# Designing a minibinder against endoribonuclease YbeY

The target is YbeY, an endoribonuclease from an unclassified member of the Bacillota. Its binding site spans the face of a beta sheet and the neighboring helices and loops.

Target sequence: MSVTVTVLKENEVLAEAVTENLNRMVSELLAEYNLESGETAVIIAGDDYLHDLNRRFRDRDISTDVLSFSYYDSEDDLDQEDEKDFAFGDIYISIDRAREQAEEAGHSLEKEILLLAIHGMLHLLGFDHEGERDAALMRKKEQELLRQYADFRSEE

Starting binder, 81 residues long: MSKFDEAFELIFQIKNEEIRELQLLQVLFIKESGKESDELLNYMLRKIRSFVKRSSKNRDSIIKFHNFGFGFSDSDPKFKQ

Structure prediction before any mutation:
């Protein structure tokens, strides 16, 4: 199982405990869905990178806090579960947007990054929020994961 | 040969144009950042090799693109889409 968590912005770092907690959340979530062979990245970058990626790939000039790319379809990808290089998905998070949103919400940057990563992972796993029932199921799962991983020191 | 050079060479073996172009853009972003790490580059190479294998088996690769832009929200004010 390989989960890559990295920061691609000049003069920005996340504490090792935060990146380890993100890695643990993603790894354990993939294992819950029998996807532990999946390769996944959480890439924390500047708003300029997400904006450029969104514009250049999708021709959309819209700022965003999370951008994800799913490479997996459970219906068609069963044969790939045995491969070491099985690509599952990538999640990009804007640290600039996360910082603004954390301040506005009155919680830590680290909690906001975790929230955004959880949201991205659930979309990669096929959760959606288009219907009222589906949105409630996704929100419930988000809250469960946030409670489980937001205070990673209390579990010790 | 650098891991960037290896990634670029492998990318051209991906037959699906949309996947190939996305991988190229992502590798270029990492290269332009100046913050490449062995861990990240090794991940990118593993991913690209997976797409190359899919091409050789005549399986289509799938991209589902999720954009959670500014202003997306549900009824929970603590979490933005």
């Amino acid at each position: 199982m390989s989960v890559t968590v990295t920061v691609l912005k000049e003069n920005e770092v996340l504490a090792e405990a935060v990146t380890e907690n993100l890695n643990r959340m993603v790894s354990e979530l993939l294992a819950e869905y029998n996807l532990e062979s999946g390769e996944t990245a959480v890439i924390i970058a500047g708003d300029d990178y997400l904006h450029d990626l969104n514009r250049r790939f999708r021709d959309r000039d819209i700022s965003t806090d999370v951008l994800s790319f799913s490479y997996y379809d459970s219906e068609d990808d069963l044969d790939q579960e045995d491969e070491k290089d099985f690509a599952f998905g990538d999640i990009y998070i804007s640290i600039d947007r996360a910082r603004e949103q954390a301040e506005e919400a009155g919680h830590s940057l680290e909690k906001e990054i975790l929230l955004l990563a959880i949201h991205g992972m659930l979309h990669l796993l096929g959760f959606d929020h288009e219907g009222e029932r589906d949105a409630a199921l996704m929100r419930k799962k988000e809250q469960e994961l946030l409670r489980q991983y937001a205070d990673f020191r209390s579990e010790e | 040969m650098s891991k960037f050079d290896e990634a670029f060479e492998l990318i051209f073996q991906i037959k699906n144009e949309e996947i190939r172009e996305l991988q190229l853009l992502q590798v270029l972003f990492i290269k332009e950042s100046g913050k490449e790490s062995d861990e990240l580059l090794n991940y990118m190479l593993r991913k690209i090799r997976s797409f190359v294998k899919r091409s050789s088996k005549n399986r289509d690769s799938i991209i589902k693109f999720h954009n959670f832009g500014f202003g997306f929200s549900d009824s929970d004010p603590k979490f933005k889409q």

All structures here are predicted, and every statement about binding is computed from them rather than measured. Each trial mutates the best binder so far, called the parent sequence, and is compared with it.

## The binder's second and third helices and their loops

How does predicted affinity change with valine in place of Leu22 and lysine in place of Gln23?

It falls sharply. The binder's Leu22, in the second helix, lies against the target's Phe57, Phe69 and Tyr71, while the binder's Gln23 only grazes that tyrosine. The variant cannot be placed reliably. Valine may be too short for this aromatic patch, though the new charge could also matter.

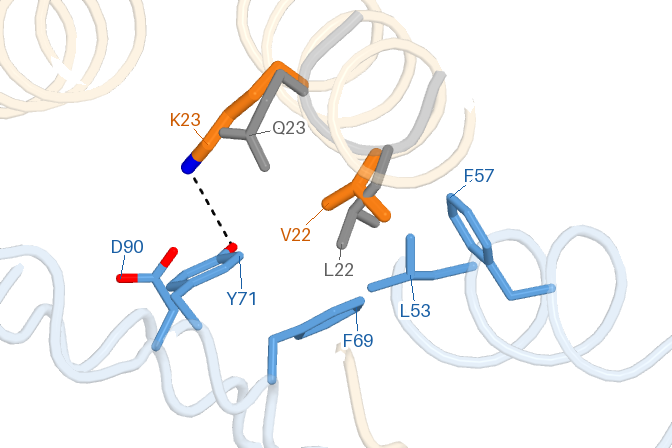
Valine and lysine in place of Leu22 and Gln23 near target Phe57, Phe69 and Tyr71, with old side chains gray, new ones orange and target residues blue. In every panel, a dashed line is a polar contact in that particular model; the text goes by what most predictions agree on, which may be fewer bonds.

Do methionine in place of Leu40 and asparagine in place of Phe79 make a weaker binder?

Not weaker, just equivalent in the prediction. Methionine keeps leucine's contact with target Thr4 and trades target Thr6 and Leu8 for Ile43. Asparagine gives up the contact with target Glu142.

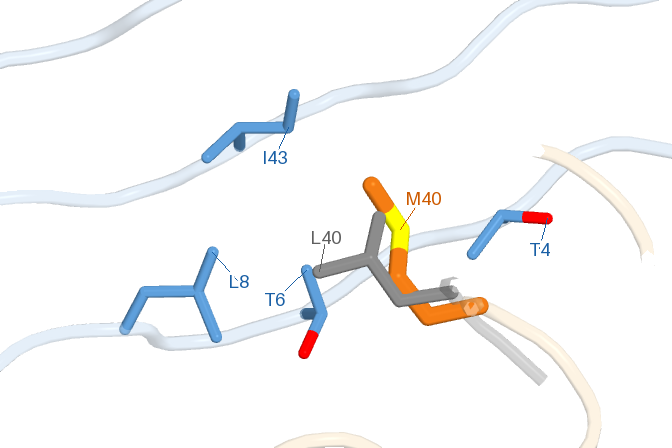
Methionine in place of Leu40, near target Thr4 and Ile43.

Is the binder a weaker or stronger partner with aspartate in place of Lys35 and leucine in place of Arg54?

Apparently neither, as modelled. Aspartate still touches target Leu8, but hydrogen bonds to the target backbone at Lys9, Tyr71 and Ala87 disappear, suggesting they are dispensable.

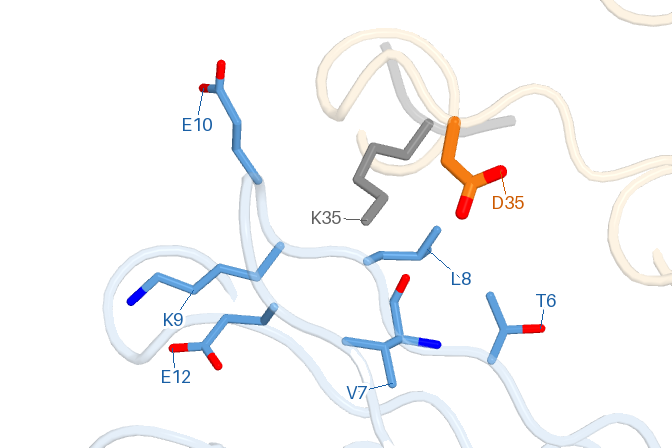
Aspartate in place of Lys35, near target Leu8 and Lys9.

What happens with isoleucine in place of Arg46 and proline in place of Lys47?

Predicted affinity drops steeply. Salt bridges to target Glu39 and Asp90 vanish, as do hydrogen bonds from binder Gln26 to target Tyr71 and Asp90. Proline, which lacks a backbone amide hydrogen, may also distort the third helix.

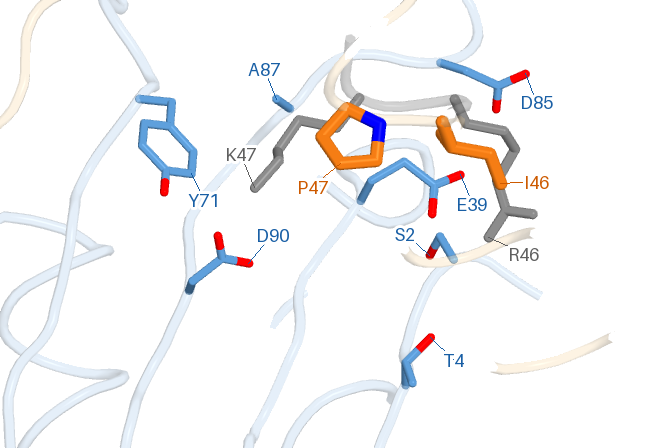
Isoleucine and proline in place of Arg46 and Lys47, near target Glu39 and Asp90.

Does binding weaken with valine in place of Tyr43 and asparagine in place of Arg46?

Yes, predicted binding is weaker. The binder's Tyr43 covers target Thr4, Glu39, Thr40 and Ala41 and hydrogen-bonds to Asp90, whereas valine reaches only Thr4. Neutral asparagine cannot keep the salt bridge to target Glu39. Either loss could be responsible.

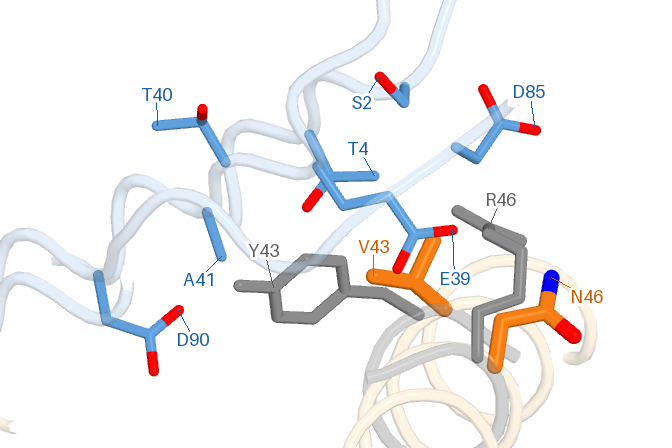
Valine and asparagine in place of Tyr43 and Arg46, near target Thr4, Glu39 and Asp90.

Do tyrosines in place of Lys57 and Phe79 give a weaker or stronger partner?

Stronger, the prediction says, and both mutations enter the parent sequence. Lysine had no lasting contact, but binder Tyr57 rests against target Tyr71 and hydrogen-bonds to the backbone of target Ala87. Binder Tyr79 loses phenylalanine's contact with target Glu142. Position 57 seems the likelier contributor, though it is not tested alone.

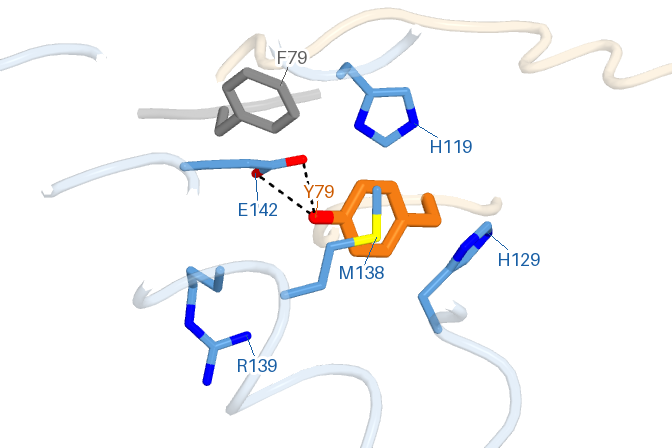
Tyrosine in place of Phe79, near target Glu142, with the old binder overlaid on the new pose.

## Around the target's Phe57, histidines and sheet edge

How does affinity respond to alanine in place of Leu25 and glutamate in place of Lys53?

Predicted affinity holds steady, although the binder shifts. The smaller alanine retains target Phe57 but loses Arg56. Position 53 has no stable partner with either charge.

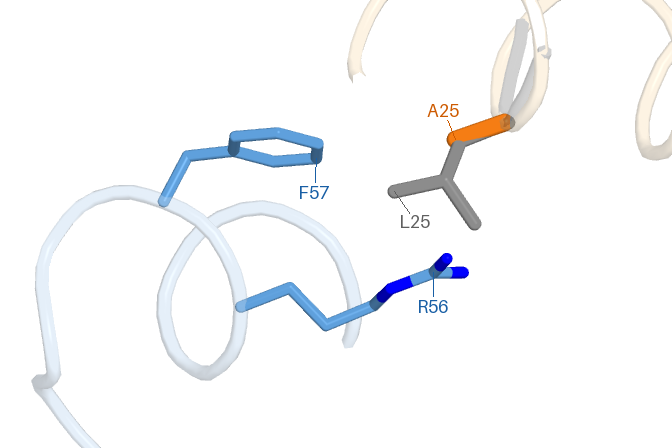
Alanine in place of Leu25, near target Arg56 and Phe57.

Is binding weaker with tyrosine in place of Leu25 and isoleucine in place of Phe68?

No, it is computed to be similar. Tyrosine adds contacts with target Tyr49 and Leu53 and a hydrogen bond to Asp52. Isoleucine lets go of target Val66, His119, Gly120 and His123, so gain and loss may cancel.

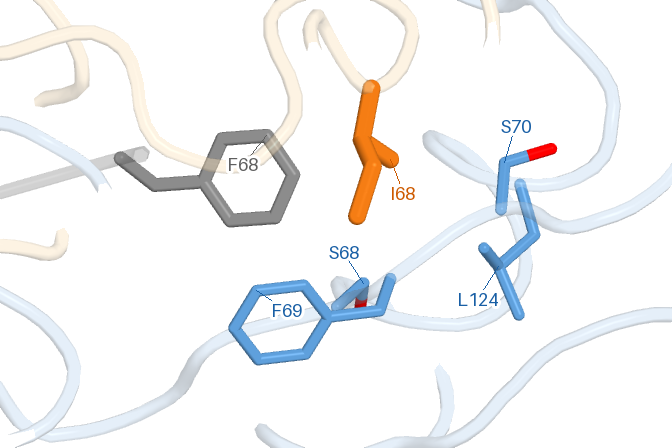
Isoleucine in place of Phe68, near target Ser68, Phe69 and Leu124, with the old binder overlaid on the new pose.

Do lysine in place of Glu21 and aspartate in place of Glu32 weaken or strengthen binding?

Neither, by prediction. Lysine leans on target Phe57, which glutamate only brushed, and the shorter aspartate loses a marginal contact with target Tyr49.

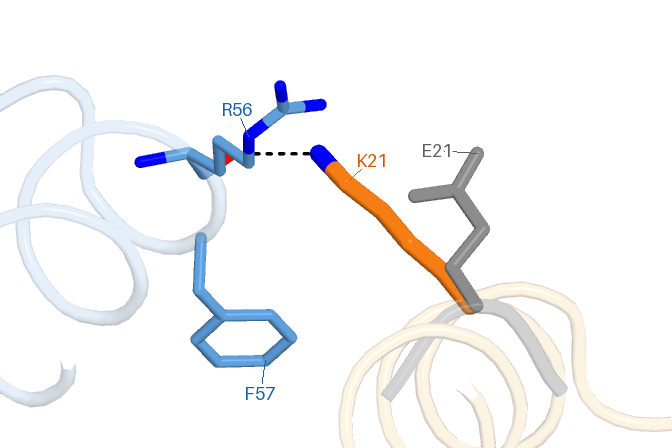
Lysine in place of Glu21, near target Arg56 and Phe57.

What follows from lysine in place of Arg46 and isoleucine in place of Lys64?

Predicted affinity stays level. Lysine preserves the salt bridge to target Glu39 and adds another to Asp85. Position 64 bonds to target Ser70 backbone to backbone, which isoleucine also allows.

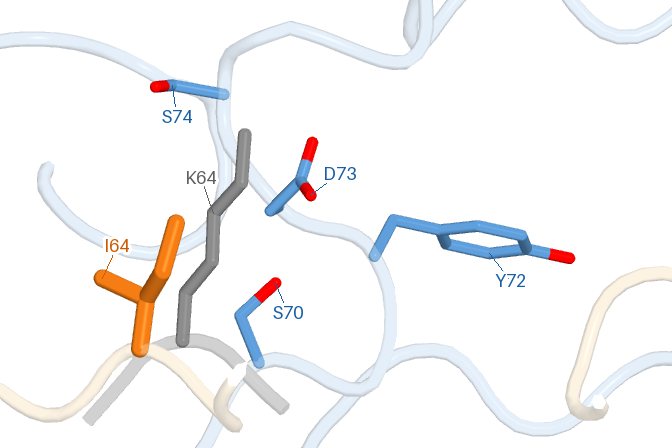
Isoleucine in place of Lys64, near target Ser70 and Asp73.

Do leucine in place of Phe29 and asparagine in place of Ile63 weaken the binder?

No, the two are modelled as about equal. Phenylalanine touches target Leu8, Ala45, Tyr49 and Tyr92, and leucine keeps only Tyr49. Asparagine loses target Phe69 and Tyr71. The binder shifts, and new links, including a salt bridge from binder Lys53 to target Glu83, may compensate.

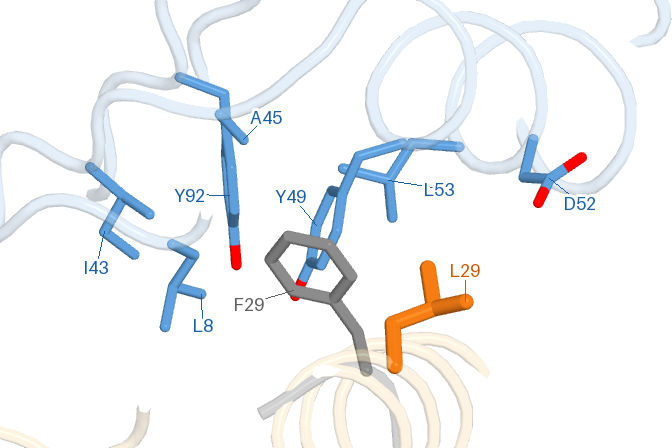
Leucine in place of Phe29, near target Leu8, Tyr49 and Tyr92.

## The binder's C-terminal loop and second helix

Is the binder weaker or stronger with tyrosine in place of Phe68 and phenylalanine in place of Ser73?

Apparently neither, in the model. Tyrosine stays on target His119, exchanges Gly120 and His123 for Leu116, and makes a backbone hydrogen bond with target Val66. The new phenylalanine meets target His129, without evident net benefit.

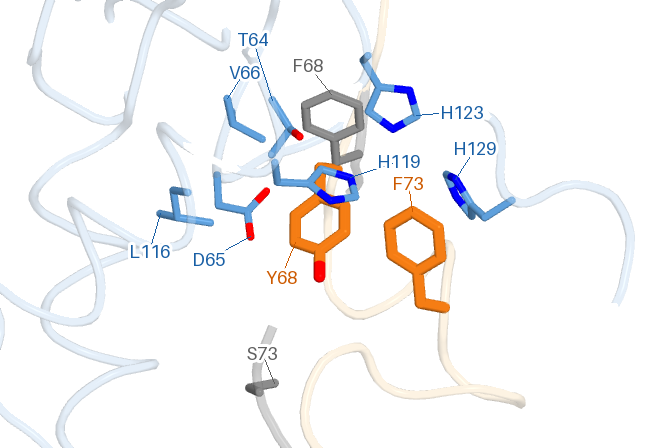
Tyrosine and phenylalanine in place of Phe68 and Ser73, near target Val66, His119 and His129.

How does affinity change with threonine in place of Phe68 and histidine in place of Tyr79?

Predicted affinity hardly moves. Threonine still touches target Val66 and His119, so a ring seems optional there. Position 79 remains unengaged.

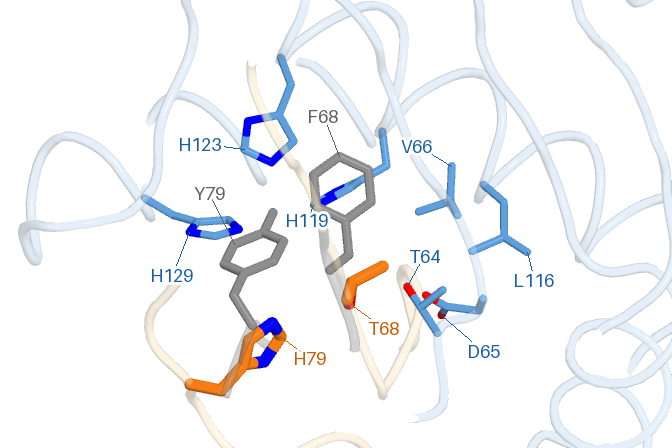
Threonine and histidine in place of Phe68 and Tyr79, with target Val66 and His119.

Would glutamine in place of Leu25 and threonine in place of Tyr79 weaken binding?

No, comparable binding is expected. In a shifted pose, glutamine keeps leucine's contacts with target Arg56 and Phe57. Threonine, like tyrosine, finds no lasting partner.

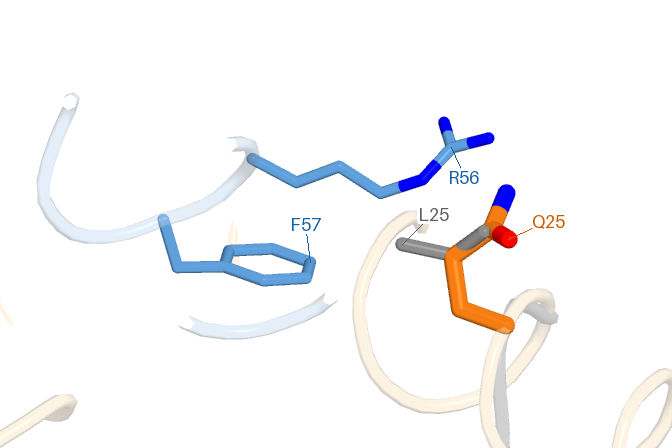
Glutamine in place of Leu25, near target Arg56 and Phe57.

Do glutamine in place of Lys53 and glycine in place of Phe72 make a weaker or stronger partner?

Neither, as computed. Position 53 holds no steady contact either way, and phenylalanine only skimmed target Glu142, so there is probably little to lose.

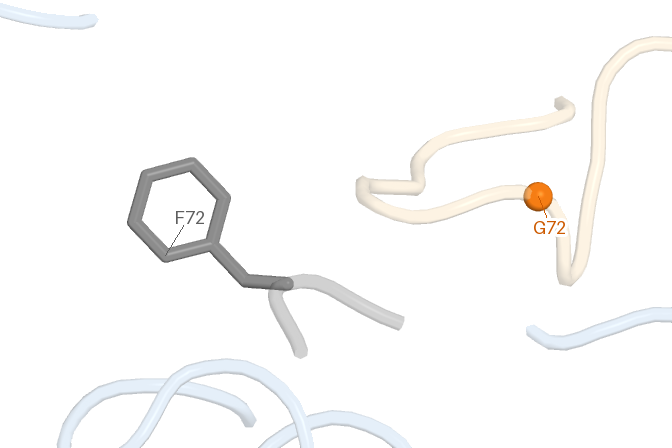
Glycine in place of Phe72, with the old binder overlaid on the new pose and no target residue close enough to draw.

What is the effect of isoleucine in place of Leu25 and leucine in place of His66?

Predicted affinity is essentially unchanged. Isoleucine reaches target Tyr49 as well as Arg56 and Phe57. The new leucine sits against target Ser68 and His123, but histidine's hydrogen bonds to that serine are gone.

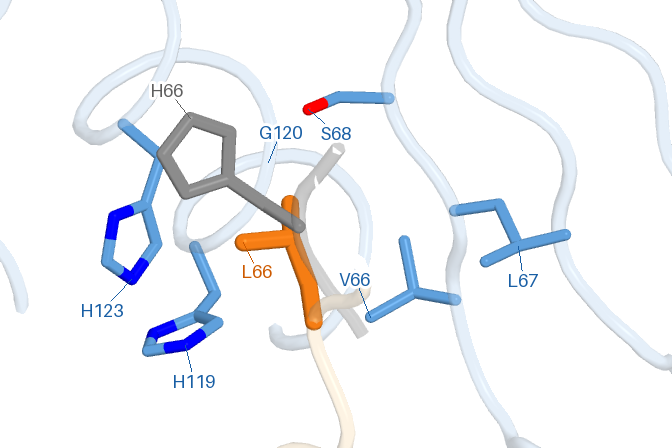
Leucine in place of His66, near target Ser68 and His123, with the old binder overlaid on the new pose.

Do leucines in place of Glu21 and Phe29 make a weaker binder?

Not weaker; it is predicted to be stronger, and both mutations are kept. Binder Leu21 settles against target Phe57, which glutamate scarcely reached, plausibly because a nonpolar side chain suits the ring. Binder Leu29 keeps target Leu8 and Tyr49 but releases Ala45 and Tyr92. The pose shifts, letting the binder backbone at positions 25 and 26 hydrogen-bond to target Tyr49. Leucine at 29 brought no gain in its earlier pairing, but neither mutation is tested alone.

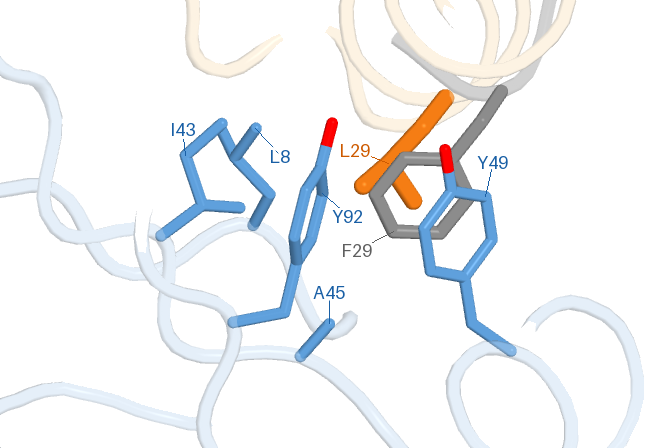
Leucine in place of Phe29, near target Leu8, Ile43 and Tyr49.

## The whole interface

The best design carries Leu21, Leu29, Tyr57 and Tyr79. Its interface is confidently modelled, and its predicted binding is far better than the starting binder's.

Final sequence: MSKFDEAFELIFQIKNEEIRLLQLLQVLLIKESGKESDELLNYMLRKIRSFVKRSSYNRDSIIKFHNFGFGFSDSDPKYKQ

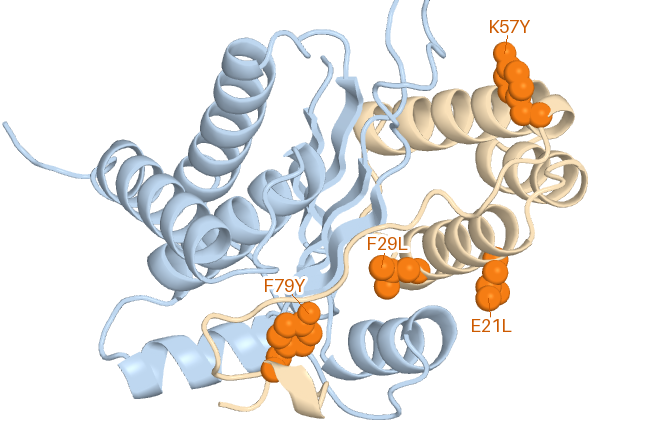
The final complex, with the target pale blue, the binder pale orange and the changed side chains as orange spheres.

The predictions favor an interface carried by the binder's second and third helices. On the second, leucines at 21, 22 and 29 cover the target's Phe57, Phe69, Tyr71, Leu8 and Tyr49, while binder Gln26 hydrogen-bonds to target Asp90 and Tyr92. On the third, they favor tyrosine at 43 and positive side chains at 46 and 47, facing target Glu39 and Asp90. Binder Tyr57 accompanies a predicted gain, although its contacts do not persist in the final pose.

Binder positions 25, 53, 68 and 79 tolerate varied side chains. The changes to avoid, each seen only as a pair, are shortening 22 while charging 23, shrinking 43 while neutralizing 46, and removing the charges at 46 and 47 while putting proline into the helix.